Editing a nanobody against a DUF3788 domain-containing protein

The target is a DUF3788 domain-containing protein, or possibly one domain of it: MLAERIDALYDMDRIWDSGGKGWSYELKWRRGGKTLCALYAKEDSIGFMVILGKAEREKFEALRGGFSPQIWAVYDAARTYHDGKWIMFEPTDESLFDDFMRLLAIKRRLNRKSR

The binder is a nanobody of 126 residues, which starts as: QVQLQESGGGLVQAGGSLRLSCAASGSGLIPVRSGWYRQAPGKEREFVAGIDFLGDTDYADSVKGRFTISRDNAKNTVYLQMNSLKPEDTAVYYCAVSKSFEGYGGRRSEDYYDYWGQGTQVTVSS

Predicted starting complex, target first:
């Protein structure tokens, strides 16, 4: 499950809320007033949101060979606002979950230790 | 599946330099973490250097300041630049990669590497 993968790598506060338009639930991973990512849920669908600031976008763009084409398609279509580029994925299976973990690593270093 | 091919090994005089290469094929994505290990005759295989897909590096104490790991993402190739070589660096050098974040990409443990090359011999004469 995607949330379990995120929790395995990041020791962060999990904030549950209502999901807003078309979503039943929102789960954000936050620490120190900053949000890593958000998961959205309804019946048989999930949404995965990451906001990338300018420095993070530069890192991401330098790694074109590090991500599946579907990631780039969503990234290229996403809008940039004052707080960053809002990248929303709506996966239908687990095929992109490793890509999502790579994307999170660009935004924030892994903070759970494993030996 | 990922296939790894090391190259660049050989015989060199103490104080000399070699550059090892590890080319990856089969997979479309660069690995989460790539590393170099070595095994001298009669010894256990030991960690030498590692690099993750973001470029963060780690080195065994015995090679710090002499060896540099790097990666060319366009060629999907990892390098180990070995300077100031000593006879005790003589070993078979193996490259290894991990494709997943299981175990936090493993610091130095071999258990976190999924694919291994066949090895290339480095011999440093006194």
């Amino acid at each position: 499950m995607l949330a379990e993968r995120i929790d395995a790598l990041y020791d962060m506060d999990r904030i549950w809320d209502s999901g807003g338009k078309g979503w039943s639930y929102e789960l954000k991973w936050r620490r120190g007033g900053k949000t890593l990512c958000a998961l959205y849920a309804k019946e048989d669908s999930i949404g995965f949101m990451v906001i990338l600031g300018k420095a993070e976008r530069e890192k991401f763009e330098a790694l074109r060979g590090g991500f599946s084409p579907q990631i780039w398609a969503v990234y290229d279509a996403a809008r940039t606002y004052h707080d960053g580029k809002w990248i929303m994925f709506e996966p239908t299976d687990e095929s992109l979950f490793d890509d999502f973990m790579r994307l999170l690593a660009i935004k924030r270093r892994l903070n759970r230790k494993s030996r | 599946q990922v296939q790894l091919q090391e190259s660049g090994g050989g015989l060199v005089q103490a104080g000399g330099s070699l550059r090892l290469s590890c080319a990856a094929s089969g997979s479309g994505l660069i690995p989460v973490r790539s590393g170099w290990y070595r095994q001298a005759p009669g010894k256990e295989r030991e960690f030498v250097a590692g690099i993750d897909f973001l470029g963060d590096t780690d080195y065994a104490d015995s090679v710090k300041g002499r060896f540099t790991i790097s990666r060319d993402n366009a060629k999907n190739t990892v390098y180990l630049q070995m300077n100031s070589l000593k006879p005790e660096d003589t070993a078979v050098y193996y490259c290894a990669v991990s494709k997943s974040f299981e175990g936090y990409g493993g610091r130095r443990s071999e258990d976190y590497y999924d694919y291994w090359g066949q090895g290339t011999q480095v011999t440093v004469s006194s």

The site is built from helices and neighbouring loops. The binder's CDR1 loop rests on target G65, G66, F67 and R102. CDR2 reaches target L63, R102, A105, I106 and R109, while CDR3 covers target L9, M101, R102, A105 and L110. Every structure and every verdict on binding here comes from computation, and none is measured. Each mutant is made from the best design so far, and edit positions always refer to the binder.

Under P to G at position 31 and D to P at position 56, predicted affinity moves sharply downward. Binder P31 only grazes target R102, and binder D56 forms a salt bridge with target R109. The mutant has no reliable bound arrangement. Removing a proline loosens a backbone and adding one restricts it, so altered loop shape is a plausible cause.

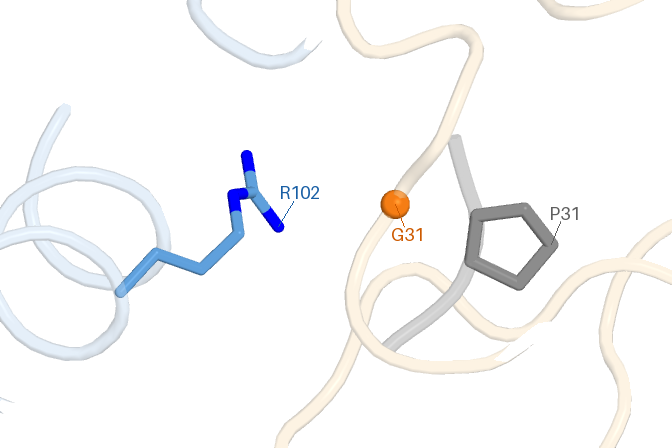
P to G at position 31 beside target R102, with the old side chain gray, the new one orange and target residues blue. These views use one predicted model apiece and draw its polar contacts as dashes; the description keeps to bonds found in a majority of the models.

In terms of binding, L to I at position 29 with D to E at position 56 is predicted to make the binder inferior to the starting design. Binder L29 lies against target F67 and R102. Isoleucine branches closer to the backbone, and glutamate lengthens the acid facing target R109. Either could disturb the fit, but the mutant's placement is too uncertain to tell.

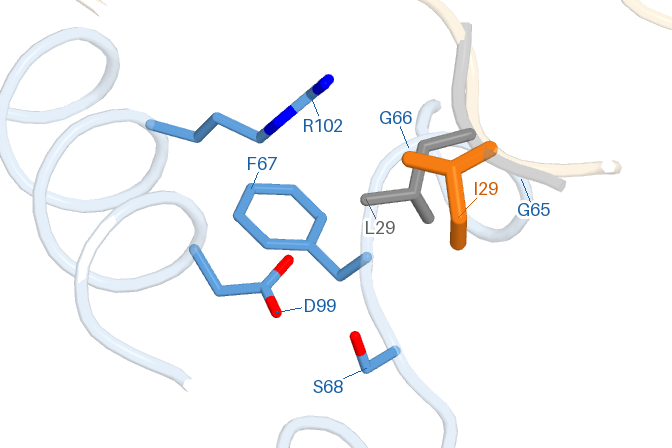
L to I at position 29, near target G66, F67 and R102.

The mutant with D to A at position 56 and Y to T at position 104 is predicted to perform about on par with the starting design, and is not kept. It loses the salt bridge to target R109 and the contact of binder Y104 with target L110. Binder F53 and L54 leave target A105, while F53 gains target G66 and F67. The salt bridge thus appears dispensable here, though the new packing may compensate.

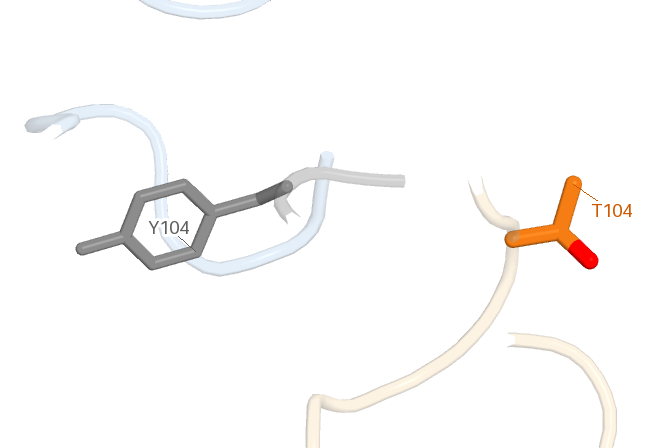
Y to T at position 104, with the old binder laid onto the new pose and no target residue close enough to draw.

Under L to G at position 29 and D to T at position 56, computed affinity falls steeply, and no dependable complex emerges. Glycine removes the side chain that meets target F67 and R102 and makes CDR1 more flexible. Since alanine seems tolerated at position 56, suspicion falls on position 29, although threonine may have its own cost.

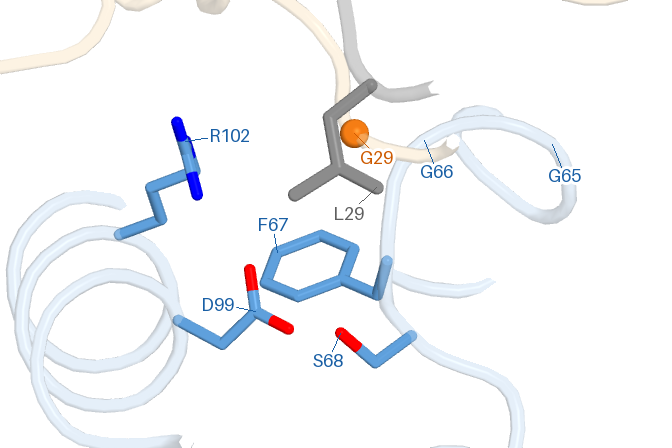
L to G at position 29, near target F67, S68 and R102.

Y to L at position 104 with Y to S at position 112 leaves expected binding about level with the starting design, which stays in place. Binder L104 gives up target L110 and only skims target S114, while position 112 loses its faint touch on that serine. Binder F53 again trades target A105 for G66 and F67, and the backbone of binder K99 gains a hydrogen bond to target R102. Neither tyrosine looks essential.

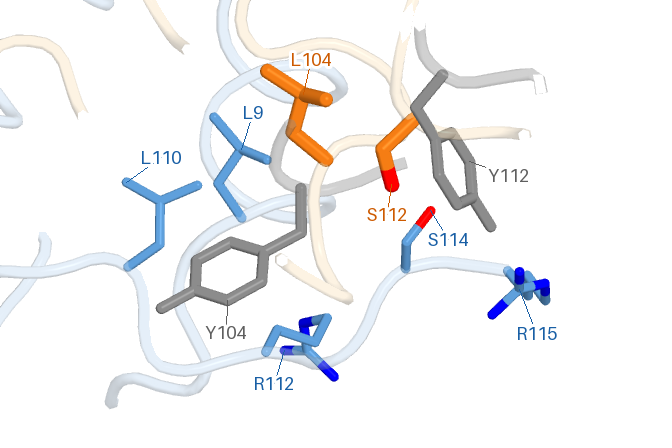
Y to L at position 104 and Y to S at position 112, near target L9, L110 and S114.

The mutant with F to D at position 53 and F to K at position 101 is predicted to perform worse than the starting design. Binder F53 sits against target L63, R102 and A105, and binder F101 against target L9, M101, R102, A105 and L110. Charged groups are costly to bury on such largely nonpolar surfaces, which may be why the mutant finds no convincing placement.

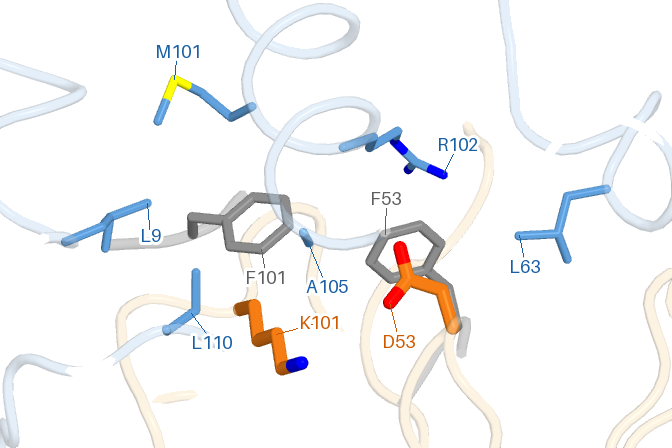
F to K at position 101 and F to D at position 53, laid onto the earlier design's pose near target L9, L63, M101 and R102.

Under D to E at position 56 and F to D at position 101, modelled affinity drops a long way, and the binding geometry becomes uncertain. Aspartate is too short and polar to stand in for a ring against target L9, M101 and L110, and target D98 nearby could repel it. That is a likely explanation, though the glutamate may contribute.

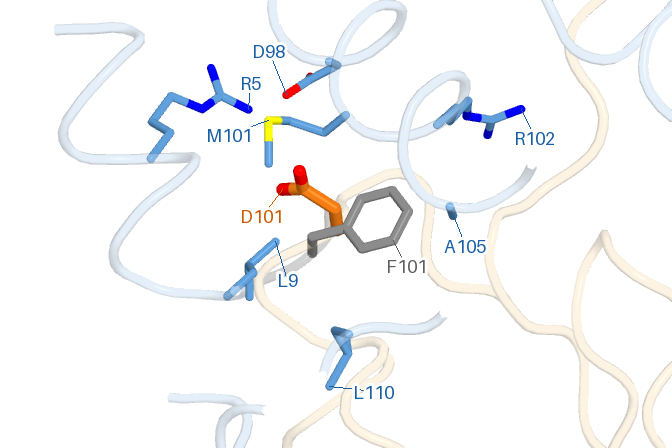
F to D at position 101, among target L9, D98, M101 and L110.

L to W at position 29 with G to S at position 103 is expected to make the binder inferior to the starting design. Tryptophan may be too bulky for leucine's place by target F67 and R102. Binder G103 only brushes target S114, but serine could restrict the bend of CDR3. Without a trustworthy model of the mutant complex, these possibilities cannot be separated.

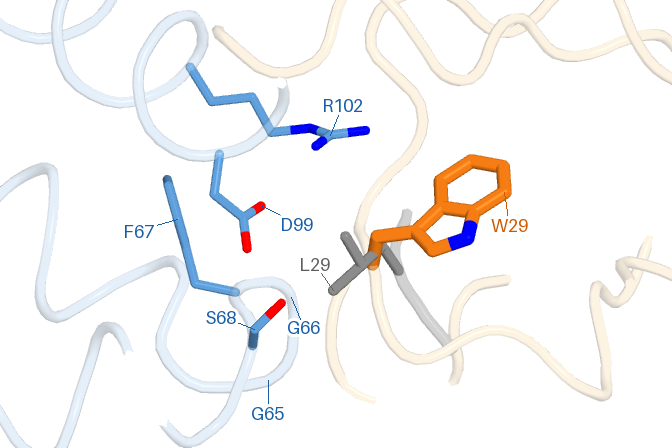
L to W at position 29, near target G65, F67 and R102.

The mutant with L to I at position 54 and F to Y at position 101 is predicted to perform far better than the starting design, and becomes the best design so far. Binder I54 keeps target A105 and exchanges I106 for R109. Binder F53 leaves target A105 and gains G66, F67 and I106, while binder L29 comes off target R102. Binder Y101 touches the same residues as the phenylalanine, keeping the ring and adding a hydroxyl. Repacking around CDR2 may help, but the contacts do not fully explain so large a gain, and neither edit can take sole credit.

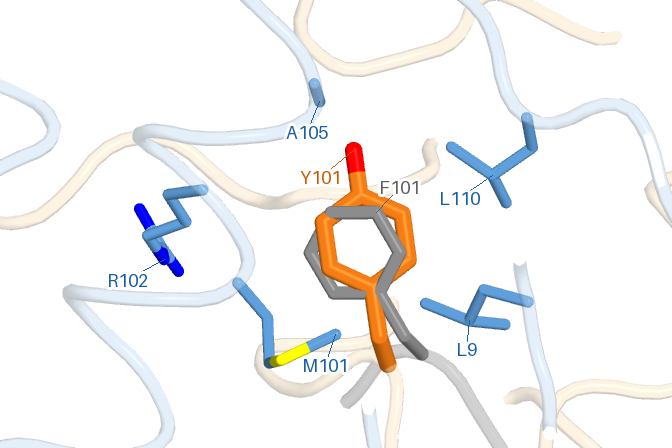
F to Y at position 101, among target L9, M101, R102, A105 and L110.

Under P to M at position 31 and S to N at position 100, predicted affinity sinks far below that of the best design so far. Binder S100 hydrogen bonds to target D98, a job that suits a short hydroxyl side chain. Asparagine may miss that geometry, and methionine removes proline's restraint on CDR1. The mutant cannot be placed with confidence.

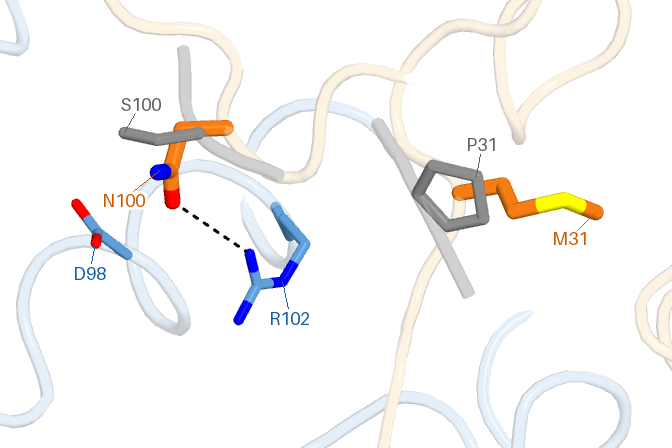
S to N at position 100 and P to M at position 31, with target D98 and R102.

I to Y at position 30 with K to Q at position 99 is predicted to make the binder superior to the best design so far, and both edits are carried forward. Binder Y30 retains packing against target G65 and G66 and extends to L63, although a backbone hydrogen bond with G65 goes. Both positions keep their backbone hydrogen bonds to target R102, and binder Q99 adds one through its side chain. The broader ring may help, as may replacing a positive charge with a neutral amide beside an arginine.

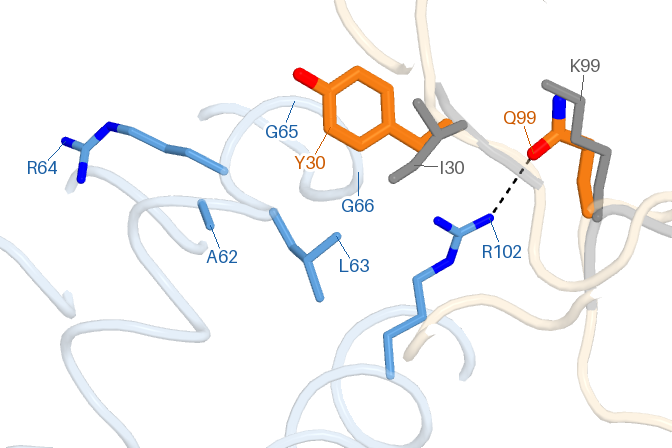
I to Y at position 30 and K to Q at position 99, near target L63, G65, G66 and R102.

The mutant with G to A at position 28 and S to M at position 100 is predicted to perform far worse than the best design so far. Binder G28 has no lasting contact with the target, though its flexibility could matter. Methionine is bulkier than serine and cannot reproduce its hydrogen bond to target D98, which may explain why no clear binding mode appears.

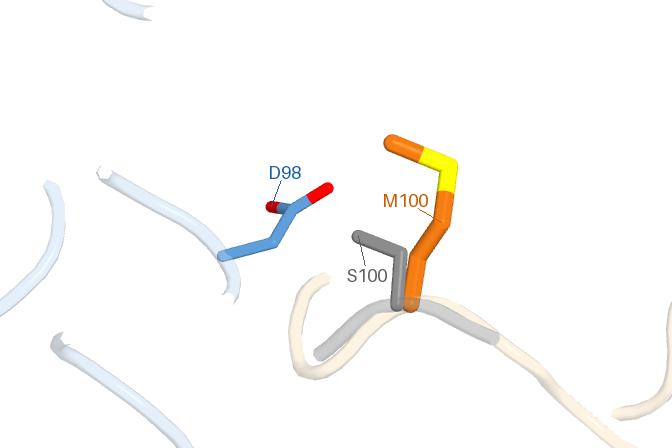
S to M at position 100, beside target D98.

Under G to R at position 105 and R to D at position 108, computed affinity moves upward, and this mutant becomes the best design so far. Where glycine merely grazes target S114, binder R105 lies along target R112 and R115, hydrogen bonds to the backbone of target K113, and pairs backbone to backbone with R115. This hold on the target's tail seems to outweigh the like charge of R112 nearby. Binder R108 has no steady contact and D108 only brushes target S114, but reversing that charge could also help near so basic a segment.

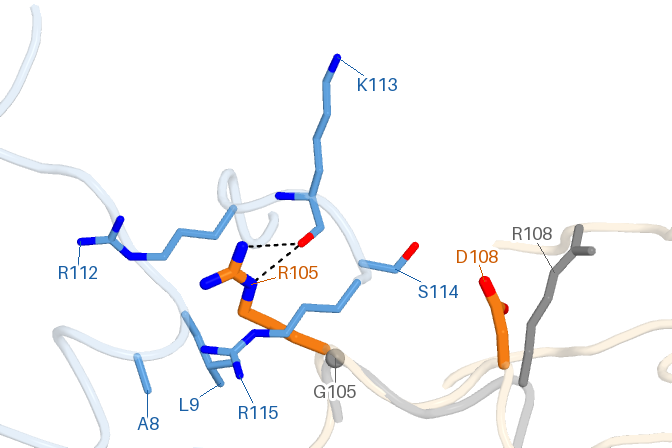
G to R at position 105 and R to D at position 108, near target R112, K113, S114 and R115.

Y to W at position 30 with Y to M at position 101 is expected to make the binder far inferior to the best design so far. Binder W30 keeps the tyrosine's contacts and restores the backbone bond with target G65. The binder's new methionine stays on target M101 and R102 and gains packing and a backbone hydrogen bond with D98, but leaves L9, A105 and L110. Among other shifts, binder F53 trades target I106 for A105, and binder R105 loses target R115. The missing ring at position 101 is the likelier cause, though the tryptophan may share the blame.

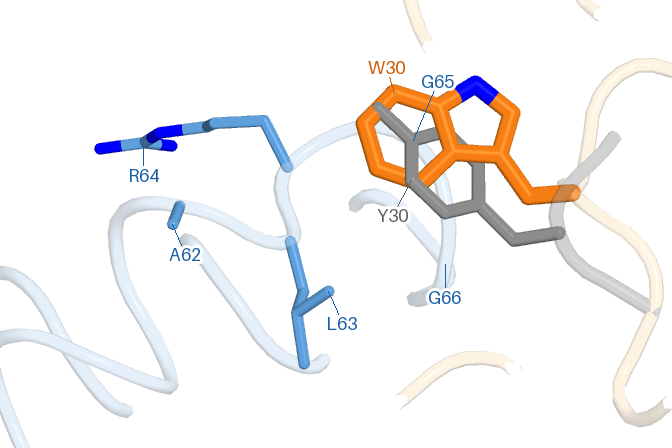
Y to W at position 30, near target A62, L63, G65 and G66.

The mutant with S to R at position 100 and E to D at position 102 is predicted to perform far worse than the best design so far, with no credible bound structure. Binder E102 rests against target R5 in a salt bridge that the shorter aspartate may struggle to make. Arginine could in principle pair with target D98, but may be too long for the place serine occupies.

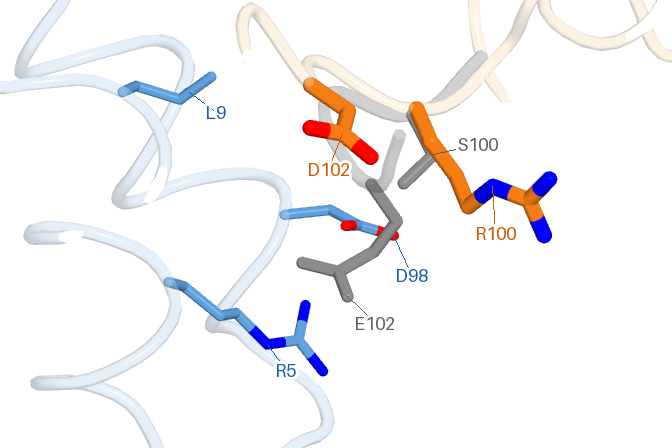
E to D at position 102 and S to R at position 100, laid onto the earlier design's pose near target R5, L9 and D98.

Under S to R at position 100 and Y to S at position 104, modelled affinity moves steeply downward, and the complex is unresolved. Binder Y104 now lies against target L9 and L110, which serine would cover poorly. Still, earlier mutants lose this tyrosine at little cost, so replacing the serine that bonds to target D98 seems the stronger suspect.

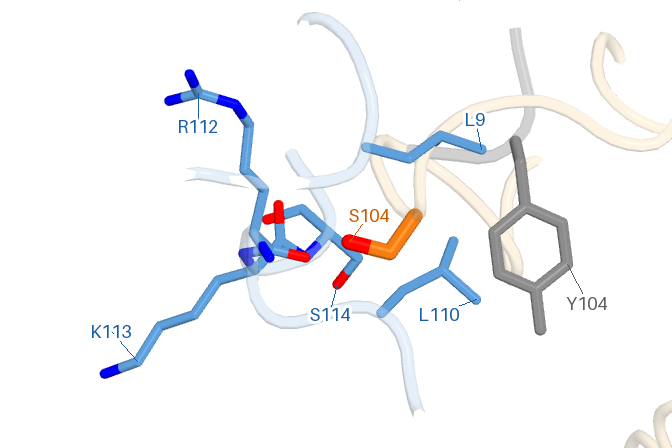
Y to S at position 104, laid onto the earlier design's pose near target L9, L110 and R112.

I to A at position 54 with S to G at position 100 leaves predicted binding far inferior to that of the best design so far. The binder adopts a different pose. Its A54 meets target L63, whereas I54 at this stage rests on target K59 and A105. Binder G100 lacks the bond to target D98 and only skims A105 and R109. Trimming both side chains probably removes anchors that orient the binder.

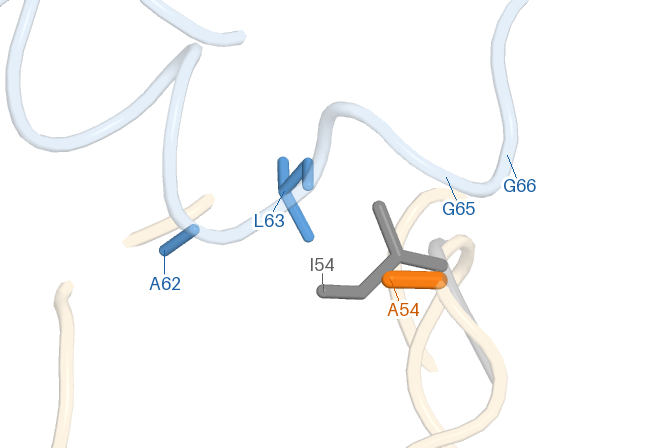
I to A at position 54, with the old binder laid onto the new pose near target A62, L63, G65 and G66.

The mutant with P to I at position 31 and Y to N at position 101 is predicted to perform far worse than the best design so far, and has no well-defined position on the target. Small, polar asparagine is unlikely to cover target L9, M101, A105 and L110 as tyrosine does. Binder P31 has only a glancing contact with target R102, so any cost there more likely involves loop shape.

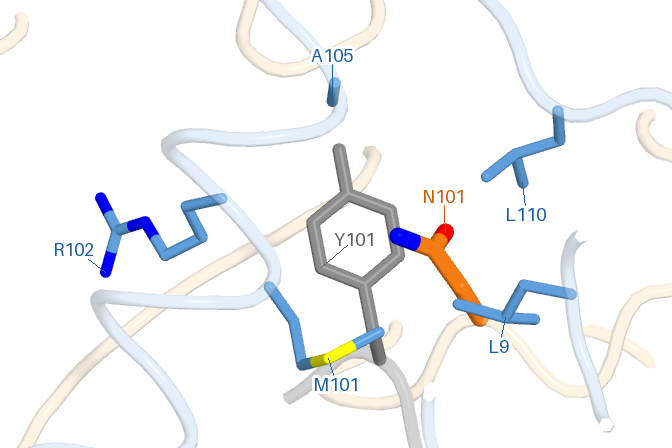
Y to N at position 101, among target L9, M101, R102, A105 and L110.

The best design overall carries I to Y at position 30, L to I at position 54, K to Q at position 99, F to Y at position 101, G to R at position 105 and R to D at position 108. It is predicted to bind far better than the starting design, and its interface is modelled with confidence.

Its sequence is: QVQLQESGGGLVQAGGSLRLSCAASGSGLYPVRSGWYRQAPGKEREFVAGIDFIGDTDYADSVKGRFTISRDNAKNTVYLQMNSLKPEDTAVYYCAVSQSYEGYRGRDSEDYYDYWGQGTQVTVSS

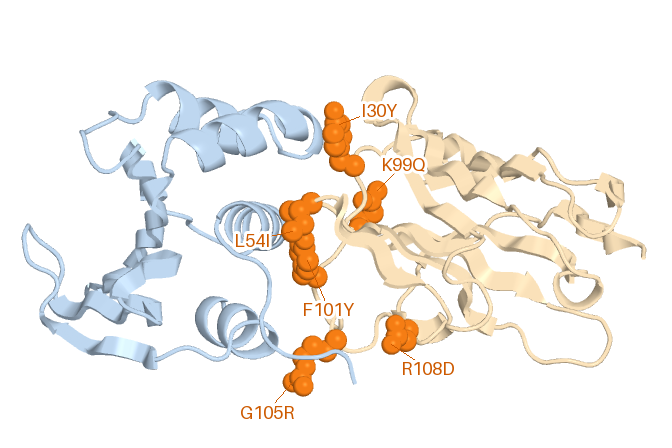
The whole final complex, with the target pale blue, the binder pale orange and the side chains that differ from the start as orange spheres.

Because the edits come in pairs, the preferences of single positions remain inferences. The predictions favor an aromatic ring at binder position 101, tyrosine in the best design, over target L9, M101, A105 and L110. Beside it they favor serine at position 100, bonding to target D98, and glutamate at position 102, reaching target R5. Binder Y30, F53 and I54 supply aromatic and branched side chains for the surface around target L63, A105 and I106. A neutral amide at position 99 suits target R102, and arginine at position 105, accompanied by aspartate at 108, suits the target's tail. The salt bridge from binder D56 and the ring of binder Y104 appear less important.

The predictions argue against charges at binder positions 53 and 101, against losing the ring at 101, and against replacing S100 with anything larger or smaller. They also favor keeping binder L29 and P31. Neither is a main contact in the final interface, yet every mutant that changes one fares worse, perhaps because they hold CDR1 in the shape this target prefers.